Designing an antibody Fv against the small subunit of exodeoxyribonuclease 7

Our target was the small subunit of exodeoxyribonuclease 7 from Caulobacter vibrioides, part of an enzyme that degrades single-stranded DNA. The site combined a loop near its N-terminus with neighboring helical surfaces.

The target sequence: MTDAANPPADISALSFEEALSQLERIVQELESGQAALERSIDIYERGAALKAHCEKKLEAARLKVEKIVLGQGGAVAAEPAEFN

The starting Fv: VH: EVQLLESGGGLVQPGGSLRLSCAASGFTISSSGMSWVRQAPGKGLEWVSSIERGGGDTYYADSVKGRFTISRDNSKNTLYLQMNSLRAEDTAVYYCARIYTPEDGSPGYLDVWGQGTTVTVSS VL: QAVLTQPASLSASPGASASLTCTLRSGIIVDWYYIYWYQQKPGSPPQYLLRYLDDSSKQQGSGVPSRFSGSKDASANAGILLISGLQSEDEADYYCMILLGYGMVFGGGTKLTVL

A model of the two together, with the target as the first chain:
Amino acid sequence: MTDAANPPADISALSFEEALSQLERIVQELESGQAALERSIDIYERGAALKAHCEKKLEAARLKVEKIVLGQGGAVAAEPAEFN
Amino acid sequence: EVQLLESGGGLVQPGGSLRLSCAASGFTISSSGMSWVRQAPGKGLEWVSSIERGGGDTYYADSVKGRFTISRDNSKNTLYLQMNSLRAEDTAVYYCARIYTPEDGSPGYLDVWGQGTTVTVSS
Amino acid sequence: QAVLTQPASLSASPGASASLTCTLRSGIIVDWYYIYWYQQKPGSPPQYLLRYLDDSSKQQGSGVPSRFSGSKDASANAGILLISGLQSEDEADYYCMILLGYGMVFGGGTKLTVL
């Protein structure tokens, strides 16, 4: 199986900051080297899903900035259609 | 105001089929995730199925996977649940619910519920 | 091996507080999950109350009184719904829910009696 098209629902519901906080906790635990193998696999998988979710949110933010920049050229007075 | 109205419940024999409808008003049904949740008589809530906003992916509880199909018709602003190979344990009130889904990927709680439609599977 | 376990019933006096617990199955760590709470009165569909991840990440449903609040007991692996200043209209069934995998899992519900 390739990467799932959508993250698990609990992760999809997290804000960028919430997901990043959980990811940081997972990285700390994995770097400690103290978790059992089975747990390390489980939290690694969650970490990968959290990372993908954070990247998706960063990409969405980047696209919003690009739309604002493009809108400044001729539609600055226009409605917020630039964001839709 | 935002409203959801289920219909299509009834009495059906085991092994039979039934299609539930959920008419949405006050919002465009494709703009949100949607869910079916059921409640057997005197029992708690059980998630059945969800569909993501847009033309999104569908998901099912293990107890109904392969037998039930969630879909929607955007031109009729209506959500459907096709139920095949019905069993006695499928007897329940079936609720249609909207998954709160703002643009920024917010939490998936069920913010609007219909009044429910009753399905009885009995010989 | 229920994913979410709630006591079947709870009683409390008007004006007192009720603490409703929602215990997650071993292996599902309460700290990672938003705990969503729903209220259901007889003959009516459920209504969303609130969700709680932590004190910085929580949300009250529209029109839900501030005397309803969420918290967690990490040592018990449980989410908690606190209802303070109990009123007779708070008598209802209460369900917790988490998002798990690609779906939703509800607890069995707690019937709260105010007497």
């Amino acid at each position: 199986m390739t990467d799932a098209a959508n993250p698990p629902a609990d992760i999809s519901a997290l804000s960028f900051e919430e997901a990043l906080s959980q990811l940081e906790r997972i990285v700390q635990e994995l770097e400690s080297g103290q978790a059992a193998l089975e747990r390390s696999i489980d939290i690694y998988e969650r970490g990968a899903a959290l990372k993908a979710h954070c990247e998706k949110k960063l990409e969405a933010a980047r696209l919003k900035v690009e739309k604002i920049v493009l809108g400044q050229g001729g539609a600055v007075a226009a409605e917020p259609a630039e964001f839709n | 105001e935002v409203q959801l109205l289920e219909s299509g419940g009834g009495l059906v024999q085991p092994g039979g089929s039934l299609r539930l409808s959920c008419a949405a008003s006050g919002f465009t049904i494709s703009s949100s995730g949607m869910s079916w949740v059921r409640q057997a008589p005197g029992k708690g809530l059980e998630w059945v199925s969800s569909i993501e906003r847009g033309g999104g992916d569908t998901y099912y509880a293990d107890s109904v996977k392969g037998r039930f199909t969630i879909s929607r018709d955007n031109s009729k602003n209506t959500l459907y649940l096709q139920m095949n190979s019905l069993r006695a344990e499928d007897t329940a009130v079936y609720y249609c619910a909207r998954i709160y889904t703002p643009e920024d990927g917010s939490p998936g709680y069920l913010d609007v519920w219909g009044q429910g439609t009753t399905v009885t599977v009995s010989s | 091996q229920a994913v979410l376990t709630q006591p079947a019933s709870l009683s409390a006096s008007p004006g007192a507080s009720a603490s409703l617990t929602c215990t997650l199955r071993s292996g599902i760590i309460v700290d990672w999950y938003y705990i969503y709470w729903y209220q259901q009165k007889p003959g009516s569909p459920p209504q969303y109350l609130l969700r709680y991840l932590d004190d910085s990440s929580k949300q009250q449903g529209s029109g839900v009184p501030s005397r309803f609040s969420g918290s967690k007991d990490a040592s018990a692996n449980a989410g908690i719904l606190l209802i303070s200043g109990l009123q007779s209209e708070d008598e209802a069934d209460y369900y917790c829910m988490i998002l798990l995998g690609y779906g939703m899992v509800f607890g069995g519900g707690t019937k709260l009696t105010v007497l």

Every structure and outcome here was predicted by a model, and none was checked by experiment. Antibody residues are labeled VH or VL and numbered sequentially along each chain.

At the start, VL made most of the contacts. VL Trp32 lay against target Gln22, Arg25, Ile26 and Arg46, while VL Tyr34, Leu53 and Ser57 surrounded target Glu18. VL Leu99, Gly101 and Tyr102 followed the target from Asn6 to Asp10. VH contributed hydrogen bonds to target Asn6 and Lys57. Each mutant was made from the best design so far, which we will call the reference, and compared with it.

We begin with VH P107Y + VL G103N, which came out behind in the prediction. VH Pro107, in CDR-H3, had only grazed target Ala13, whereas tyrosine rested on Ser12 and Ala13 and hydrogen-bonded to Ser12. VL Asn103 lost the glycine's faint contact with target Ala9. These contacts did not explain the setback, and neither mutation could be singled out.

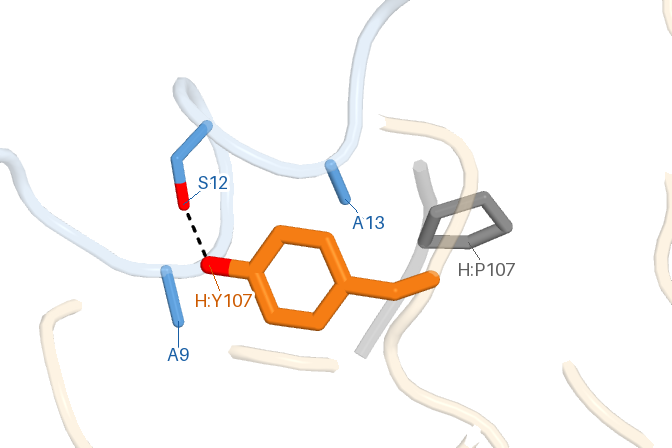
VH P107Y near target Ala9, Ser12 and Ala13, with the old side chain gray, the new one orange and the target residues blue. In every panel, a dashed line is a polar contact in that particular model; the text follows the consensus of the predictions, so the two can differ.

VH G108I was computed to be favorable and became the reference. Neither glycine nor isoleucine touched the target consistently, but the adjacent VH Pro107 now settled against target Ala13. A branched residue restricts the backbone much more than glycine, so the benefit may have come from shaping the loop.

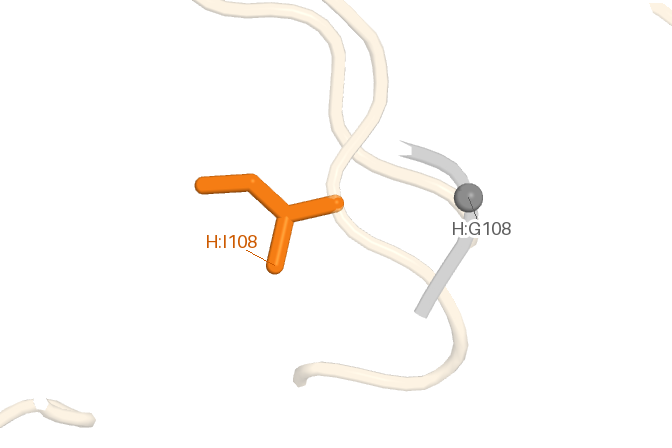
VH G108I, with no target residue near enough to be drawn.

VH P107K came out slightly ahead in the prediction and was carried forward. Where proline had leaned on target Ala13, lysine contacted both Ser12 and Ala13 and made a main-chain hydrogen bond with the backbone of Ala13. Lysine has the backbone NH that proline lacks, which may have mattered more than its charge. A backbone hydrogen bond from VH Gly105 to target Lys57 also appeared.

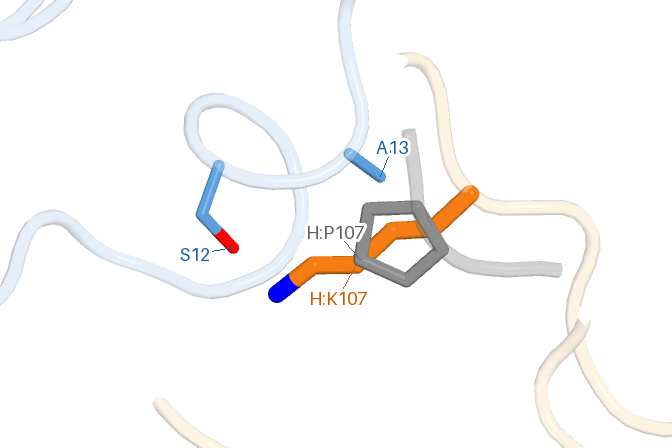
VH P107K beside target Ser12 and Ala13.

The pair VH G105Y + VH Y109F was computed to be unfavorable. VH Tyr105 kept the backbone bond to target Lys57 and added a hydrogen bond to Lys64. VH Phe109 sat against target Ala13, which the tyrosine had only brushed. The contacts offered no clear reason for the result, though losing a flexible glycine might have strained the loop.

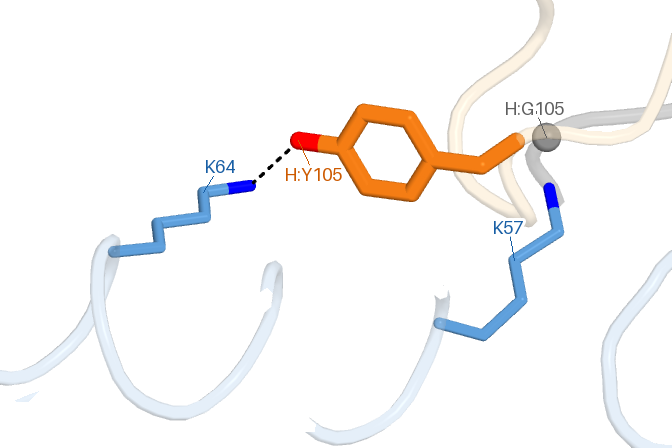
VH G105Y with target Lys57 and Lys64.

With VH E103D + VH K107L, the design came out slightly ahead in the prediction, and both mutations entered the reference. Neither acid at VH 103 had a lasting target contact. VH Leu107 no longer rested on target Ser12, but preserved the packing and backbone bond with Ala13. Leucine plausibly suited that alanine's methyl group, although the gain could not be assigned to either mutation.

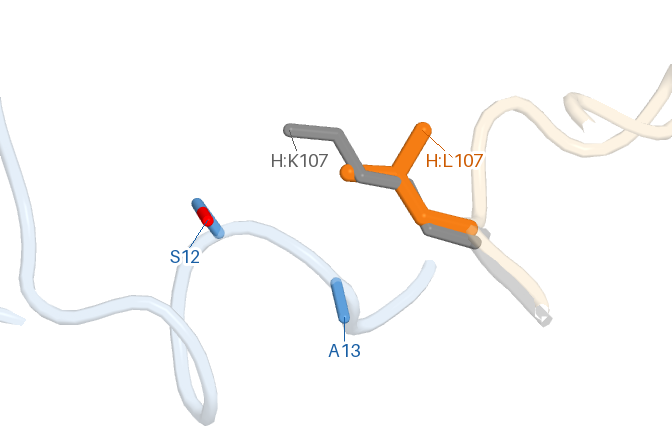
VH K107L beside target Ser12 and Ala13.

VL Y34D was computed to be strongly unfavorable, and the complex could no longer be modeled reliably. The tyrosine had covered target Leu14 and Glu18 while hydrogen-bonding to Glu18. Aspartate removed the ring and would have put a negative charge near that glutamate, a likely double penalty.

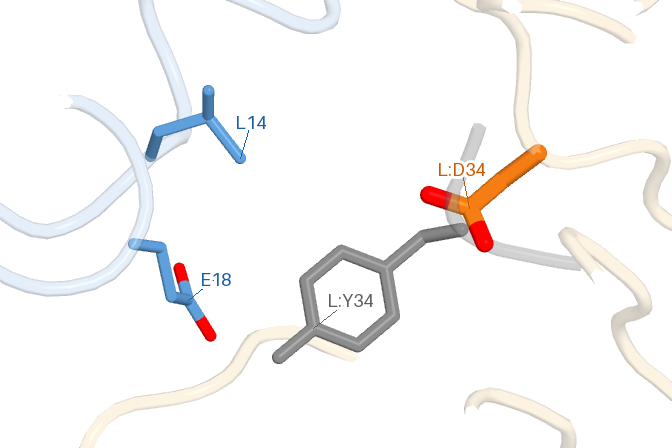
VL Y34D with target Leu14 and Glu18.

VH L107Y + VH I108L came out behind in the prediction. VH Tyr107 merely skimmed target Ala13 and Glu18, without leucine's backbone bond, while VH Leu108 moved into contact with Ala13. The bond to target Lys57 shifted from VH Gly105 to Asp104. The loop had apparently rearranged, and new hydrogen bonds elsewhere, to target Arg46 and Asn84, did not compensate.

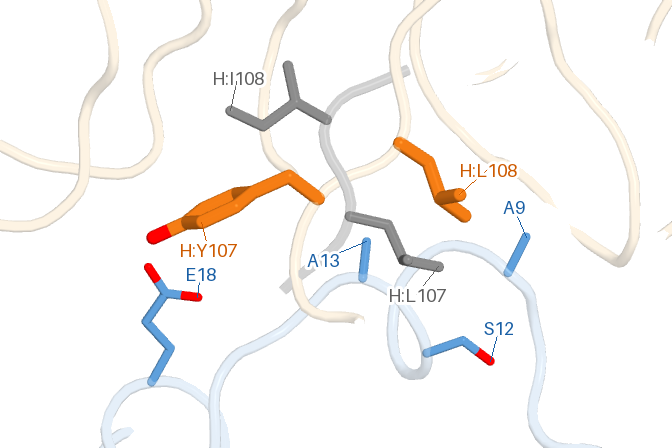
VH L107Y + VH I108L near target Ala9, Ser12, Ala13 and Glu18.

In CDR-L2, VL L53F was computed to be unfavorable. Leucine had lain against target Glu18, but phenylalanine met Gln22 instead. VL Trp32 lost its packing and backbone bond with Gln22, though it gained contacts with target Ile43 and Arg46, and VH Tyr59 lost its bond to target Asn6. The larger ring may have displaced the tryptophan.

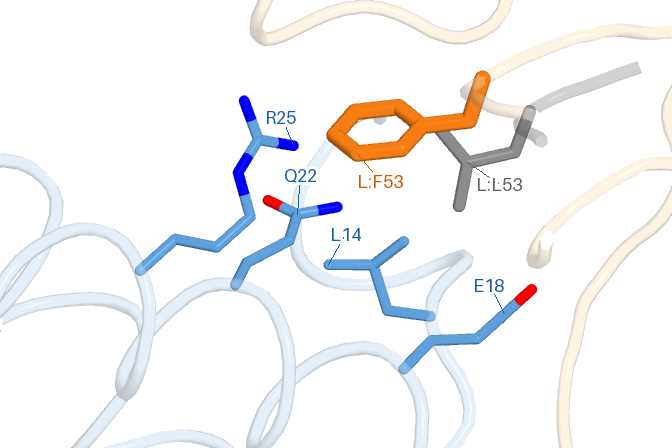
VL L53F among target Leu14, Glu18, Gln22 and Arg25.

VH Y109F + VL L99K came out far behind in the prediction, leaving no trustworthy placement on the target. VL Leu99 had rested on target Ala9 and Asp10, whereas VH Tyr109 had been only lightly engaged. Lysine might seem a natural partner for Asp10, but putting charge at a packed position could have been costly. That remained an inference, since neither mutation was tried alone.

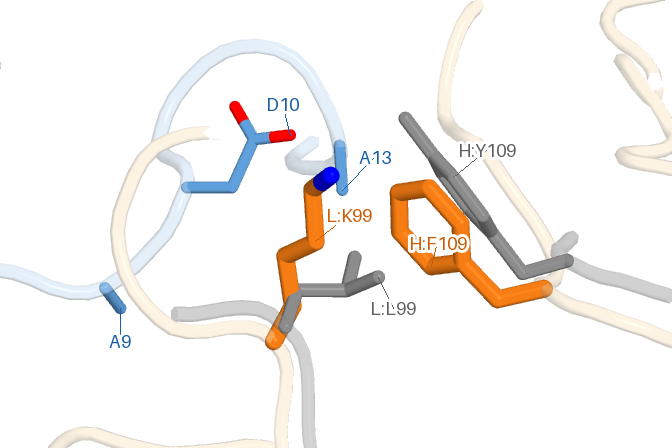
VH Y109F + VL L99K near target Ala9, Asp10 and Ala13.

The mutant VH G105Y + VH L107I was computed to be unfavorable. Both new residues made only glancing contacts, giving up their backbone bonds to target Lys57 and Ala13. VH Asp104 took over at Lys57 and VH Ile108 met target Ser12 and Ala13, while VH Tyr59 lost its bond to target Asn6. Bulk at VH 105, branching near the backbone at VH 107, or both may have shifted the loop.

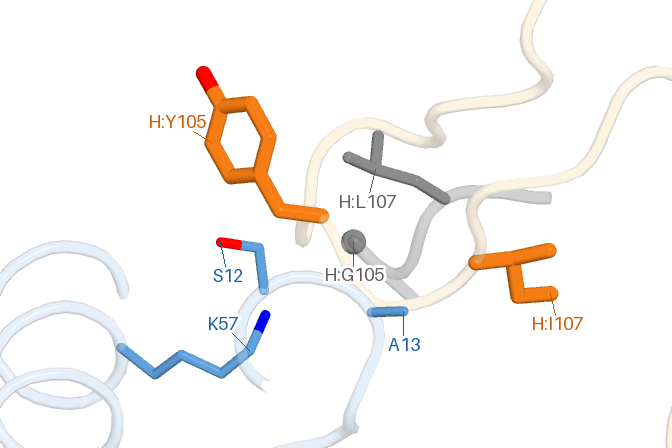
VH G105Y + VH L107I near target Ser12, Ala13 and Lys57, with the old binder overlaid on the new pose.

On its own, VH L107Y came out behind in the prediction. Tyrosine lay against target Ala9, abandoning leucine's packing and backbone bond at Ala13. VH Gly105 lost its bond to target Lys57, and VH Ser106 left target Ser15. Lys57 instead formed a salt bridge with VH Asp104 and a hydrogen bond with VH Ser106, but the ring seemed a poorer fit for this loop.

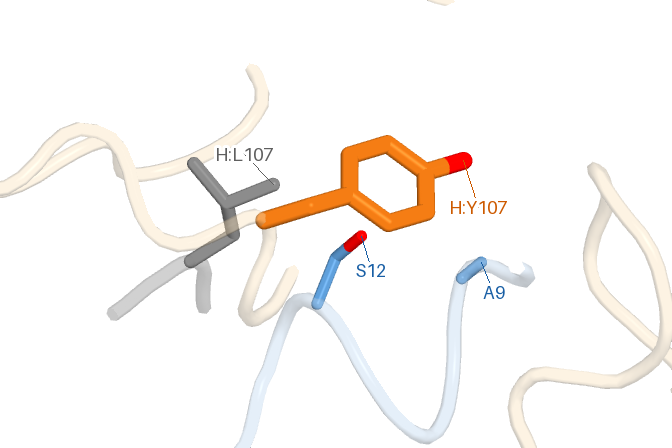
VH L107Y near target Ala9 and Ser12, with the old binder overlaid on the new pose.

VH G105D was computed to be unfavorable. Aspartate contacted target Asn84 and lost glycine's backbone bond to Lys57, which paired with VH Asp104 instead. VH Leu107 also lost its hold on target Ala13, and VL Tyr102 slipped off target Pro8. Glycine probably allowed a loop shape that larger residues adopted less comfortably.

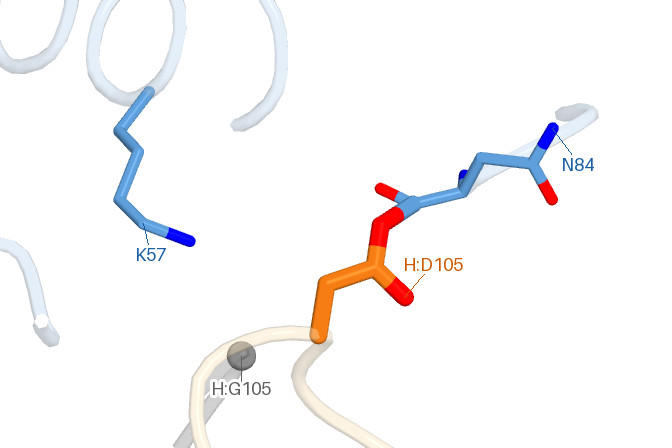
VH G105D with target Lys57 and Asn84.

In CDR-H1, VH I29L came out about level in the prediction, so the reference stayed. Neither side chain engaged the target steadily. VH Asp57 gained contacts with target Thr2, while target Asn6 lost its bond to VH Tyr59 and its packing with VL Tyr102, perhaps an even trade.

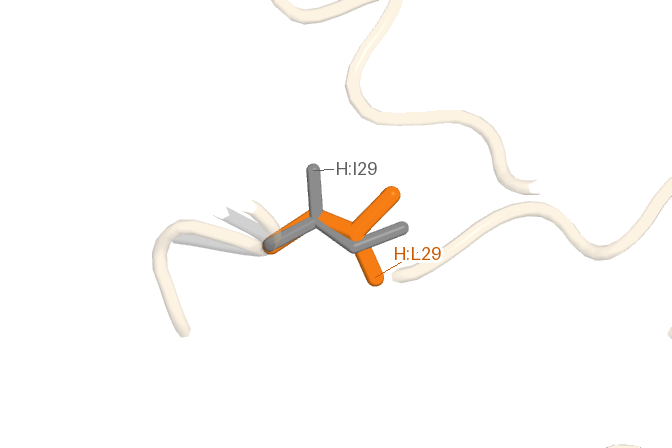
VH I29L, with no target residue near enough to be drawn.

VH L107K + VL Y102W was computed to be unfavorable. Lysine kept the backbone bond and packing at target Ala13. Tryptophan retained tyrosine's contacts along target Asn6 to Pro8 and added a bond to the Pro7 backbone. Elsewhere VH gained contacts with target Asn6 and Asn84, but VL Ser57 lost its hydrogen bond to target Glu18. That loss may have mattered, though the two mutations could not be separated.

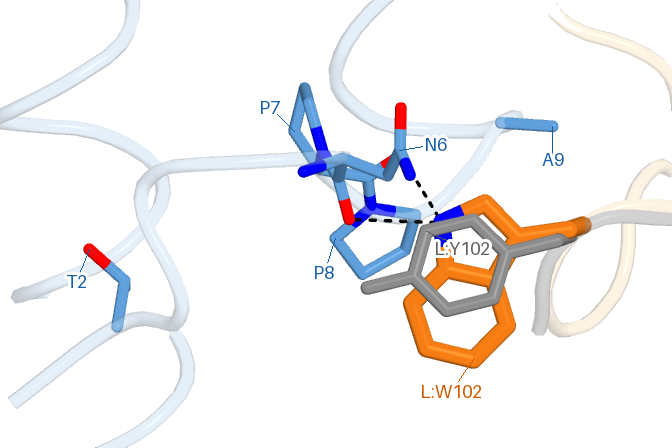
VL Y102W with target Thr2, Asn6, Pro7, Pro8 and Ala9.

The best design overall therefore carried VH E103D + VH P107L + VH G108I. It came out far ahead of the start in the prediction, with a confidently modeled interface.

Its sequence: VH: EVQLLESGGGLVQPGGSLRLSCAASGFTISSSGMSWVRQAPGKGLEWVSSIERGGGDTYYADSVKGRFTISRDNSKNTLYLQMNSLRAEDTAVYYCARIYTPDDGSLIYLDVWGQGTTVTVSS VL: QAVLTQPASLSASPGASASLTCTLRSGIIVDWYYIYWYQQKPGSPPQYLLRYLDDSSKQQGSGVPSRFSGSKDASANAGILLISGLQSEDEADYYCMILLGYGMVFGGGTKLTVL

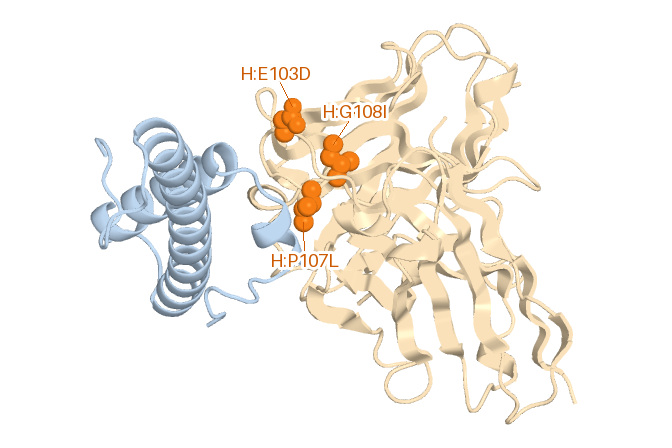
The whole final complex, with the target pale blue, the binder pale orange and the side chains changed from the start as orange spheres.

So what did this target want? The predictions favored keeping the VL surface intact. That meant the aromatic Trp32 across target Gln22, Arg25, Ile26 and Arg46, and the acidic Asp31 paired with target Arg25. Around target Glu18, it meant a hydrogen-bonding ring at VL 34, supported by VL Leu53 and Ser57. Along target Asn6 to Asp10, it meant packing from VL Tyr33, Leu99 and Tyr102, with hydrogen bonds from VL Gly101 and VH Tyr59.

In CDR-H3, the predictions favored glycine at VH 105, bonded to target Lys57, leucine at VH 107, paired backbone to backbone with target Ala13, and isoleucine over glycine at VH 108. They disfavored replacing VH Gly105 and placing rings at VH 107 or VL 53. The heaviest predicted penalties fell on mutants that brought charge into the packed positions VL 34 and VL 99, the latter alongside another mutation. Extra contacts alone were a poor guide to which design the predictions would favor.